# Mutating a nanobody at the surface of an OmpA family protein

The starting design, a nanobody of 112 residues, sat against a helix and a neighbouring loop of its target, a bacterial OmpA family protein.

Target sequence: MPDAATKLQIQELLNKIQDAYFDFARHTLRPDAETALRANSKTLSEIIQQYPDFRLTVEGYCDERGSDEFNMALGDARAKQAKDYLVSLGLPGGQLKTVSYGKEKQVCTEHDEDCWQKNRRAHLTQAQ

Starting nanobody: EVQLVESGGGLVQAGGSLRLSCVASGITLGDNLVAWYRQPPGNERDWVATIYYDKTYYADSVKGRFTVSRDNAKNTLYLQMNSLEPEDTATYYCWDGDNEIWGQGTLVTVSS

A model of the two together, with the target as the first chain:
């Protein structure tokens, strides 16, 4: 169990973590998503060095278009692509899990491309 | 040449079964995100089912009646359609989401 100072340091590092964004109906990583995940891998390596039992959840999200079940599949694919890329950069795959939220938990609800882009993402968070 | 070719469509009575095949050439389906869609006459193309790795997903209208699967040795995606209803009448399309390609479609007609 990490002490209070370690928890604060981990949280400050987690605040540097960037989302990886996707094109409409795509689960393949864009060049900007790869750049974000490379930066994330450095930060996550730092966390794991200080807290070797750290676990990460890679969450996949979609915009509102399409059915719930279709977007669960797409979210799974987005989360897996992000996780596999992080593993290819050297992160320990056994400490990363994926989850899809499909079109649940929208961060933006307007019906336009600017808003839809914010929702098409892989989001990295500390696993429990 | 990269293509997806659907087959197995035809005329069937309500309550019947069909199995659709989608053979890929020029690409490997592998663990790709691949799906079946259908377009009823005069309507928009609707999503039917997806397979990604070992996970499968289904539209509510087909859940319990249709099964998507793939055979990587044959580079083929399947859709087993049971308990067919007249509203299942459509042209069925195969889609590979990794390569963003569609097949040409195979027509399924379900008579009452």
């Amino acid at each position: 169990m990490p002490d209070a100072a370690t928890k604060l340091q981990i949280q400050e590092l987690l605040n540097k973590i960037q989302d990886a964004y996707f094109d409409f109906a795509r689960h393949t990583l864009r060049p900007d998503a790869e750049t974000a995940l490379r930066a994330n891998s450095k930060t996550l390596s730092e966390i794991i060095q200080q807290y070797p039992d750290f676990r990460l959840t890679v969450e996949g999200y979609c915009d509102e278009r399409g059915s719930d079940e279709f977007n669960m599949a797409l979210g799974d694919a987005r989360a897996k692509q992000a996780k596999d890329y992080l593993v290819s950069l050297g992160l320990p795959g056994g400490q990363l899990k994926t989850v899809s939220y499909g079109k649940e938990k929208q961060v933006c609800t307007e019906h336009d491309e600017d808003c839809w882009q914010k929702n098409r993402r892989a989001h990295l968070t500390q696993a429990q | 040449e990269v293509q997806l070719v659907e087959s197995g469509g035809g005329l069937v009575q309500a309550g019947g079964s069909l199995r659709l095949s989608c053979v890929a050439s020029g690409i490997t389906l592998g663990d790709n995100l691949v799906a079946w869609y259908r377009q009823p006459p005069g309507n928009e193309r609707d999503w039917v089912a997806t397979i990604y790795y070992d996970k499968t997903y289904y539209a509510d209208s087909v859940k319990g009646r249709f099964t998507v699967s793939r055979d990587n040795a044959k580079n083929t995606l399947y859709l087993q359609m049971n308990s067919l209803e007249p509203e299942d009448t459509a042209t069925y399309y195969c889609w590979d989401g990794d390569n963003e390609i569609w097949g040409q479609g195979t027509l399924v007609t379900v008579s009452s």

Every structure and outcome here was a model's prediction, untested by experiment. Numbering ran sequentially along each chain, without an antibody scheme.

Along the target's helix, the nanobody's framework residue Trp47 rested on Glu69 and Phe70, while its CDR2 loop covered the stretch from Glu69 to Lys80. CDR1 and CDR3 met the target's loop at His27, and the nanobody's Glu100 formed a salt bridge with Arg26. Each trial was built on the running best, initially this design.

## Trial 1: isoleucine in place of Tyr52, tyrosine in place of Lys55

Both mutations fell in CDR2, where Tyr52 lay against the target's Ala77 and Lys80, and Lys55 made a salt bridge with its Asp76. The variant underperformed the start badly in silico and had no reliable pose. Losing the ring, the charge or both could have been responsible.

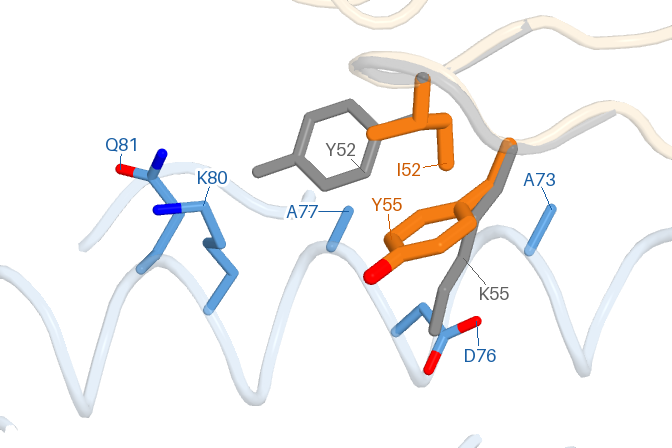
Isoleucine 52 and tyrosine 55 overlaid on the earlier pose near Asp76, Ala77 and Lys80, with old side chains gray, new ones orange and target residues blue. In every panel, a dashed line is a polar contact in that particular model; the description keeps to bonds found in a majority of the models.

## Trial 2: arginine in place of Tyr53

Tyr53, also in CDR2, leaned on the target's Lys80. By the score, arginine was far inferior. The model could not place the nanobody with confidence, perhaps because a positive charge now faced a positive lysine.

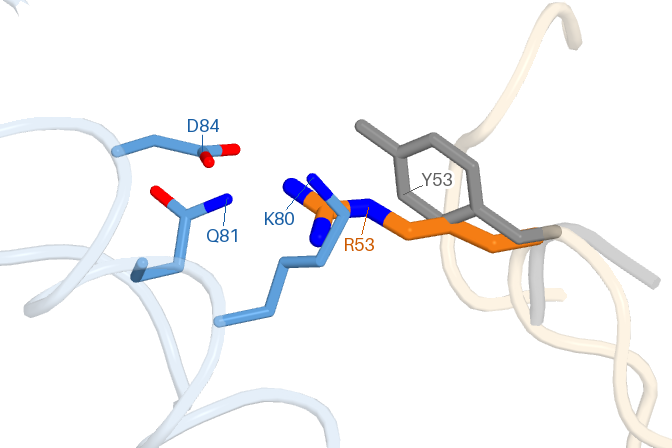
Arginine 53 overlaid on the earlier pose near the target's Lys80, Gln81 and Asp84.

## Trial 3: arginine in place of Tyr57

This CDR2 tyrosine covered the target's Glu69, Met72 and Ala73 and hydrogen-bonded to Asp76. Arginine underperformed by a wide margin in silico, leaving the pose uncertain. Although its charge suited the nearby acids, it apparently could not replace the ring in this design.

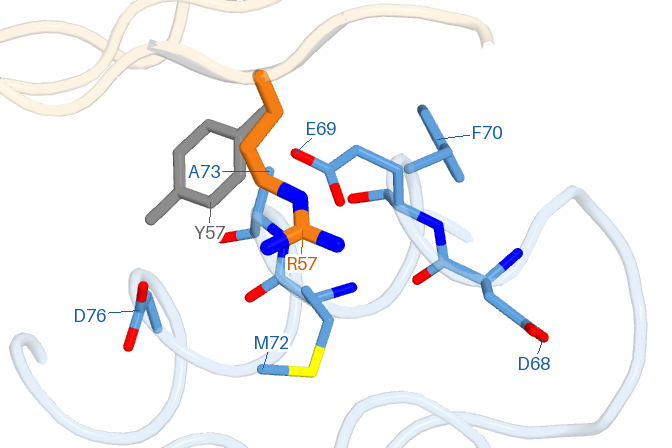
Arginine 57 overlaid on the earlier pose near the target's Glu69, Met72, Ala73 and Asp76.

## Trial 4: histidine in place of Tyr58

Tyr58 in CDR2 only grazed the target's Glu69. The mutation was inferior by the score, and no trustworthy pose emerged. So faint a contact did not explain the loss.

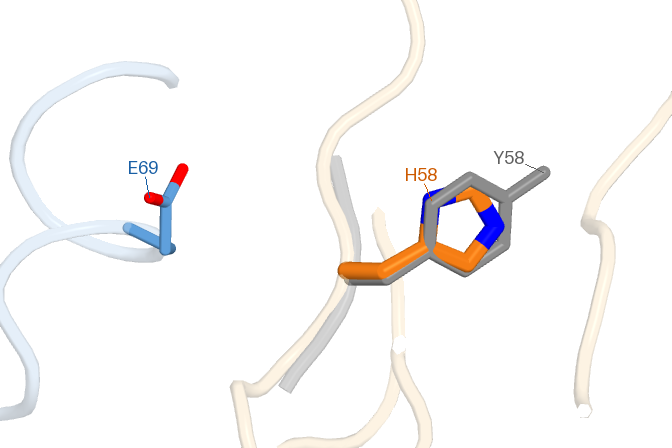
Histidine 58 beside the target's Glu69.

## Trial 5: arginine in place of Tyr53, lysine in place of Asp98

The mutation facing the target's Lys80 returned alongside one at CDR3's Asp98, which touched and hydrogen-bonded to the target's His27. In silico, the pair heavily underperformed, with no dependable placement. Arg53 had done as much alone, so the lysine could not be judged.

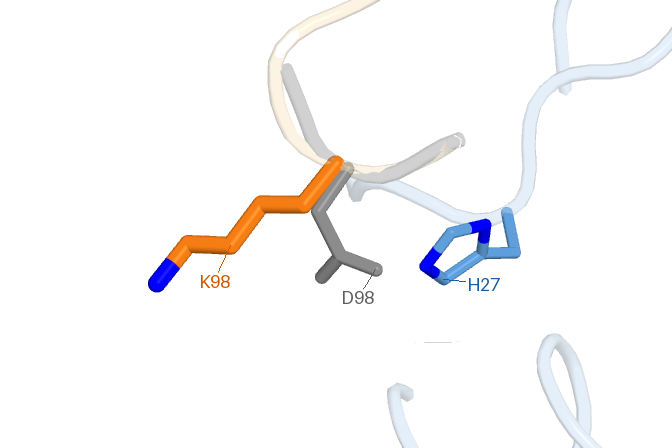
Lysine 98 overlaid on the earlier pose near the target's His27.

## Trial 6: aspartate in place of Leu33

Leu33 in CDR1 rested against the target's His27. Aspartate proved greatly inferior by the score and gave no convincing pose. Burying a charge near the target's nonpolar Ala73, Leu74 and Ala77 was probably costly.

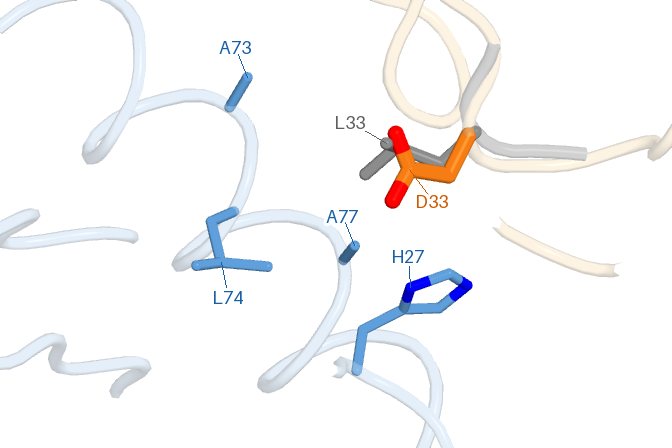
Aspartate 33 overlaid on the earlier pose near the target's His27, Ala73, Leu74 and Ala77.

## Trial 7: serine in place of Thr50

Thr50 in CDR2 sat against the target's Ala73. Serine performed about equally in silico and was not kept. It only brushed Ala73, suggesting that threonine's extra methyl group contributed little.

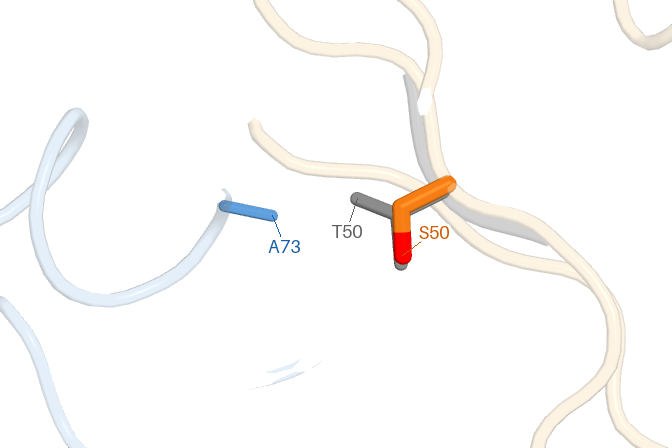
Serine 50 beside the target's Ala73.

## Trial 8: aspartate in place of Gly97, tyrosine in place of Asp98

In CDR3, Gly97 skimmed the target's His27 while Asp98 hydrogen-bonded to it. The variant was much inferior by the score, and its position was unresolved. Crowding at the glycine or loss of the hydrogen bond may have mattered, but the two were not separated.

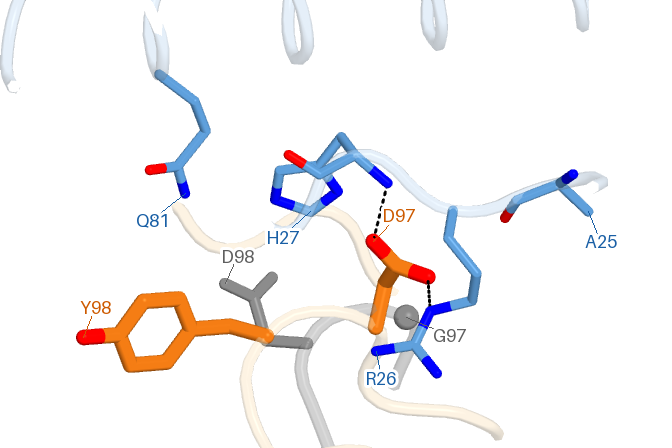
Aspartate 97 and tyrosine 98 near the target's Arg26 and His27.

## Trial 9: phenylalanine in place of Leu33, arginine in place of Tyr57

Leu33 touched the target's His27, and Tyr57 spanned its Glu69, Met72, Ala73 and Asp76. Together, the mutations far outperformed the start in silico, and both entered the running best.

Phe33 reached the target's His27, Phe70, Ala73, Leu74 and Ala77, a largely nonpolar patch suited to a broad ring. Arg57 lay along Met72 and Ala73 and formed a salt bridge with Asp76. The nanobody's Tyr52 also met His27, and its Gly97 gained a backbone hydrogen bond with Arg26, although its Asp60 came near the like-charged Glu69.

Arg57 had fared poorly alone, so the ring may have supplied an anchor that let the salt bridge form. Phe33 was never tried alone, however, and the credit belonged to the pair.

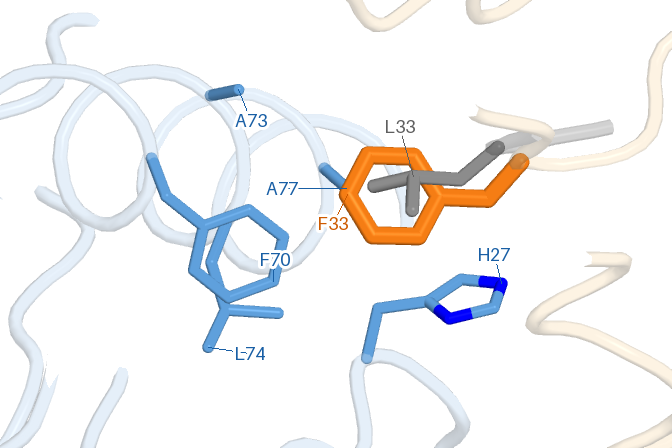
Phenylalanine 33 among the target's His27, Phe70, Ala73, Leu74 and Ala77.

## Trial 10: arginine in place of Lys55, glutamine in place of Asp98

Lys55 paired with the target's Asp76, and Asp98 touched and hydrogen-bonded to its His27. The result was far inferior to the running best by the score. Arg55 left Asp76 for the target's Lys80 and Thr98, while Gln98 kept a hydrogen bond to His27. The lost salt bridge was a plausible cause, though glutamine could have contributed.

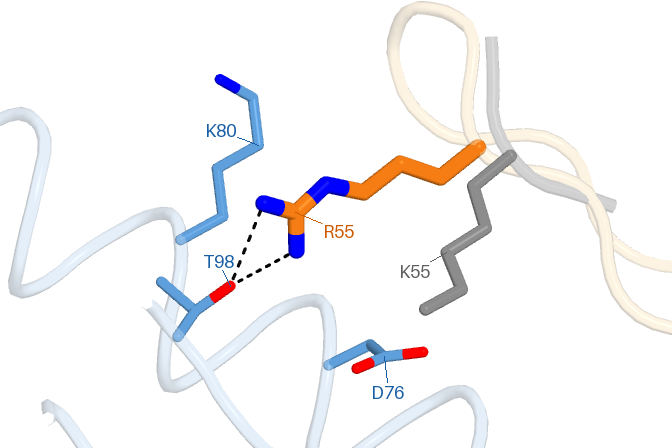
Arginine 55 with the target's Asp76, Lys80 and Thr98.

## Trial 11: valine in place of Thr50

Thr50 still rested on the target's Ala73. Valine outperformed it in silico and joined the running best. The new side chain made only light contact with Ala73, but the nanobody's Tyr52 shifted from His27, Ala77 and Lys80 onto Ala73 and Asp76, hydrogen-bonding to the latter. That shift, or removing a hydroxyl beside a nonpolar surface, may have helped.

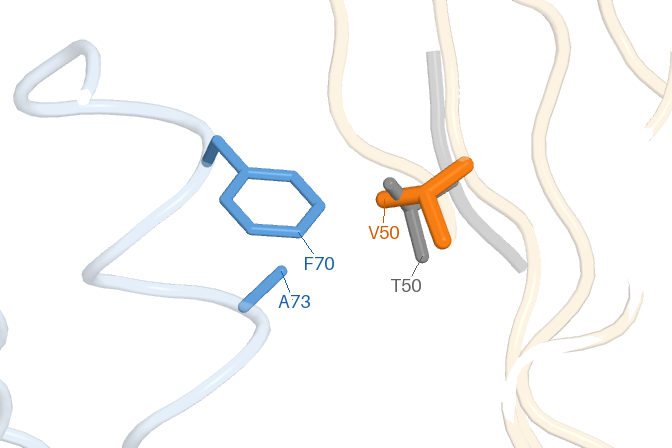
Valine 50 near the target's Phe70 and Ala73.

## Trial 12: serine in place of Phe33, valine in place of Tyr52

Phe33 filled the target's nonpolar patch, and Tyr52 contacted its Ala73 and Asp76. The variant severely underperformed the running best in silico and lacked a credible pose. Removing both rings presumably left too little surface in contact.

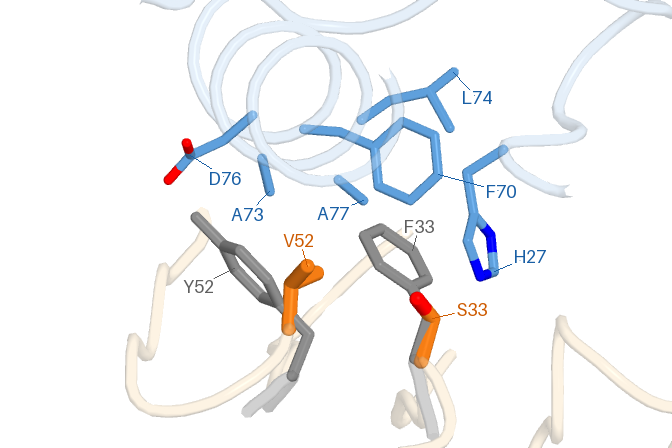
Serine 33 and valine 52 overlaid on the earlier pose near the target's His27, Phe70, Ala73 and Asp76.

## Trial 13: serine in place of Phe33, leucine in place of Gly97

The ring on the nonpolar patch was exchanged again, now with the glycine that grazed the target's Arg26 and His27. By the score this was far inferior, and the docking was uncertain. An emptied patch would fit both serine trials, though leucine might also have crowded the loop.

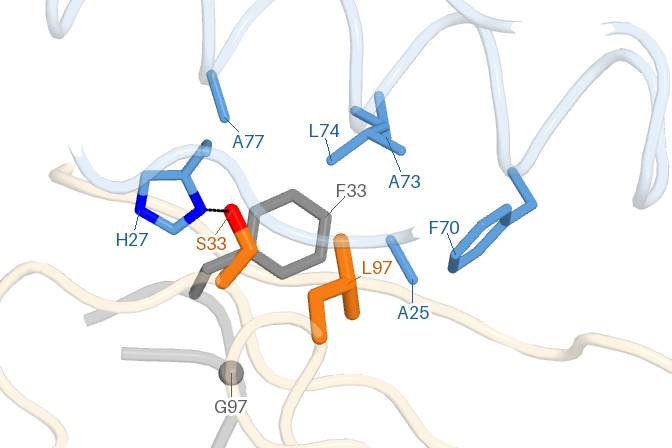
Serine 33 and leucine 97 near the target's His27, Phe70 and Leu74.

## Trial 14: phenylalanine in place of Tyr52

Tyr52 lay on the target's Ala73 and hydrogen-bonded to Asp76. Phenylalanine roughly matched it by the score, and tyrosine stayed. The new ring settled against His27, Ala77 and Lys80, packing that may have offset the lost bond.

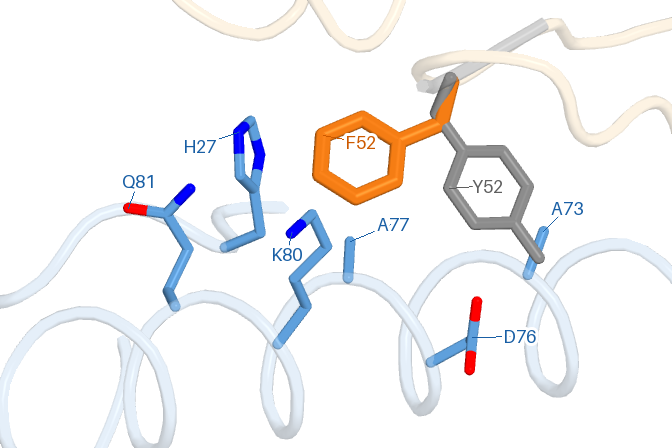
Phenylalanine 52 near the target's His27, Ala77 and Lys80.

## Trial 15: leucine in place of Tyr52

Here the tyrosine on the target's Ala73 and Asp76 gave way to a branched side chain. Leucine underperformed sharply in silico, without a reliable pose. Since phenylalanine was tolerated, shape seemed a likelier problem than the missing hydroxyl.

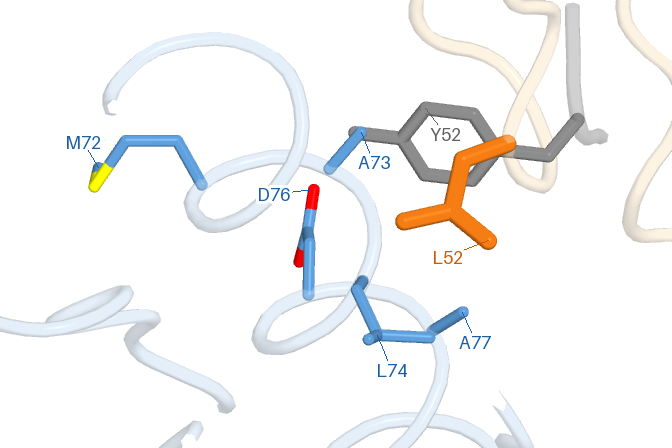
Leucine 52 overlaid on the earlier pose near the target's Ala73, Asp76 and Ala77.

## Trial 16: asparagine in place of Tyr52

The same tyrosine, with its hydrogen bond to the target's Asp76, was exchanged for a small amide. Asparagine was superior by the score and became part of the running best.

Asn52 hydrogen-bonded to the backbone of the target's Ala73. The nanobody's Asn32 now bonded to the backbone of Ala77 and packed against Ala77 and Lys80, although its Lys63 lost a salt bridge with Glu69 and its Asp98 stopped packing on His27. A compact polar group perhaps let the helix sit closer, with a bond that leucine could not offer.

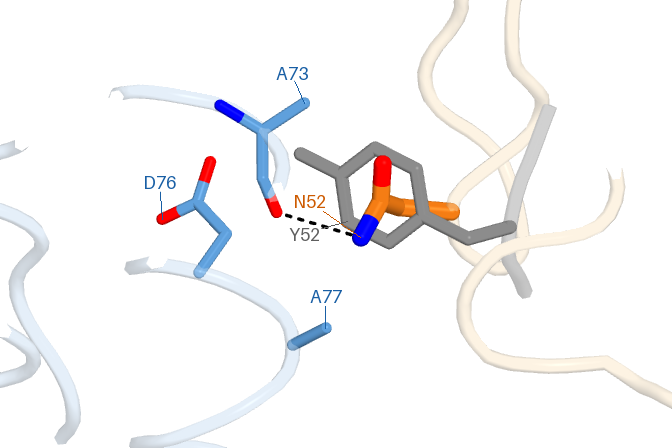
Asparagine 52 beside the target's Ala73, Asp76 and Ala77.

## Trial 17: tryptophan in place of Tyr58, glutamine in place of Asp98

Tyr58 brushed the target's Glu69, and Asp98 hydrogen-bonded to its His27. The pair underperformed the running best in silico. Both contacts survived, leaving the decline unexplained.

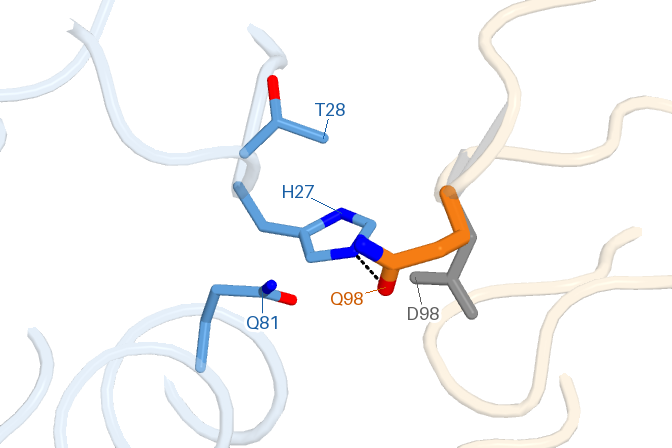
Glutamine 98 near the target's His27, Thr28 and Gln81.

## What the predictions favored

The best design overall came from trial 16 and carried Phe33, Val50, Asn52 and Arg57. It far outperformed the start in silico, with a confidently modelled interface.

Final nanobody: EVQLVESGGGLVQAGGSLRLSCVASGITLGDNFVAWYRQPPGNERDWVAVINYDKTRYADSVKGRFTVSRDNAKNTLYLQMNSLEPEDTATYYCWDGDNEIWGQGTLVTVSS

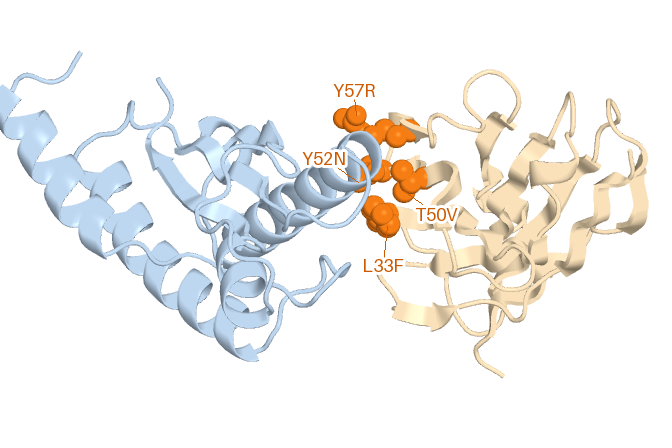
The final complex, with the target pale blue, the nanobody pale orange and mutated side chains as orange spheres.

The predictions favored an aromatic ring at nanobody position 33, on the patch formed by the target's His27, Phe70, Ala73, Leu74 and Ala77. Beside it, they preferred small nonpolar valine at 50 and asparagine at 52, which joined Asn32 in bonding to the helix backbone.

The target's acids were met by positive side chains: Lys55 paired with Asp76, and Arg57, favored only in designs with Phe33, finally bridged both Glu69 and Asp76. The nanobody's Trp47 and Tyr53 covered Phe70 and Lys80. At the target's loop, the nanobody's Asp98 bonded to His27, Trp95 rested on Arg26, and Glu100 engaged Arg26 and Thr28.

The predictions disfavored aspartate at 33, arginine at 53, leucine at 52 and histidine at 58. Serine at 33, valine or isoleucine at 52, and replacements for Lys55, Gly97 or Asp98 fared poorly too, but appeared only in pairs, so the case for avoiding each was less certain.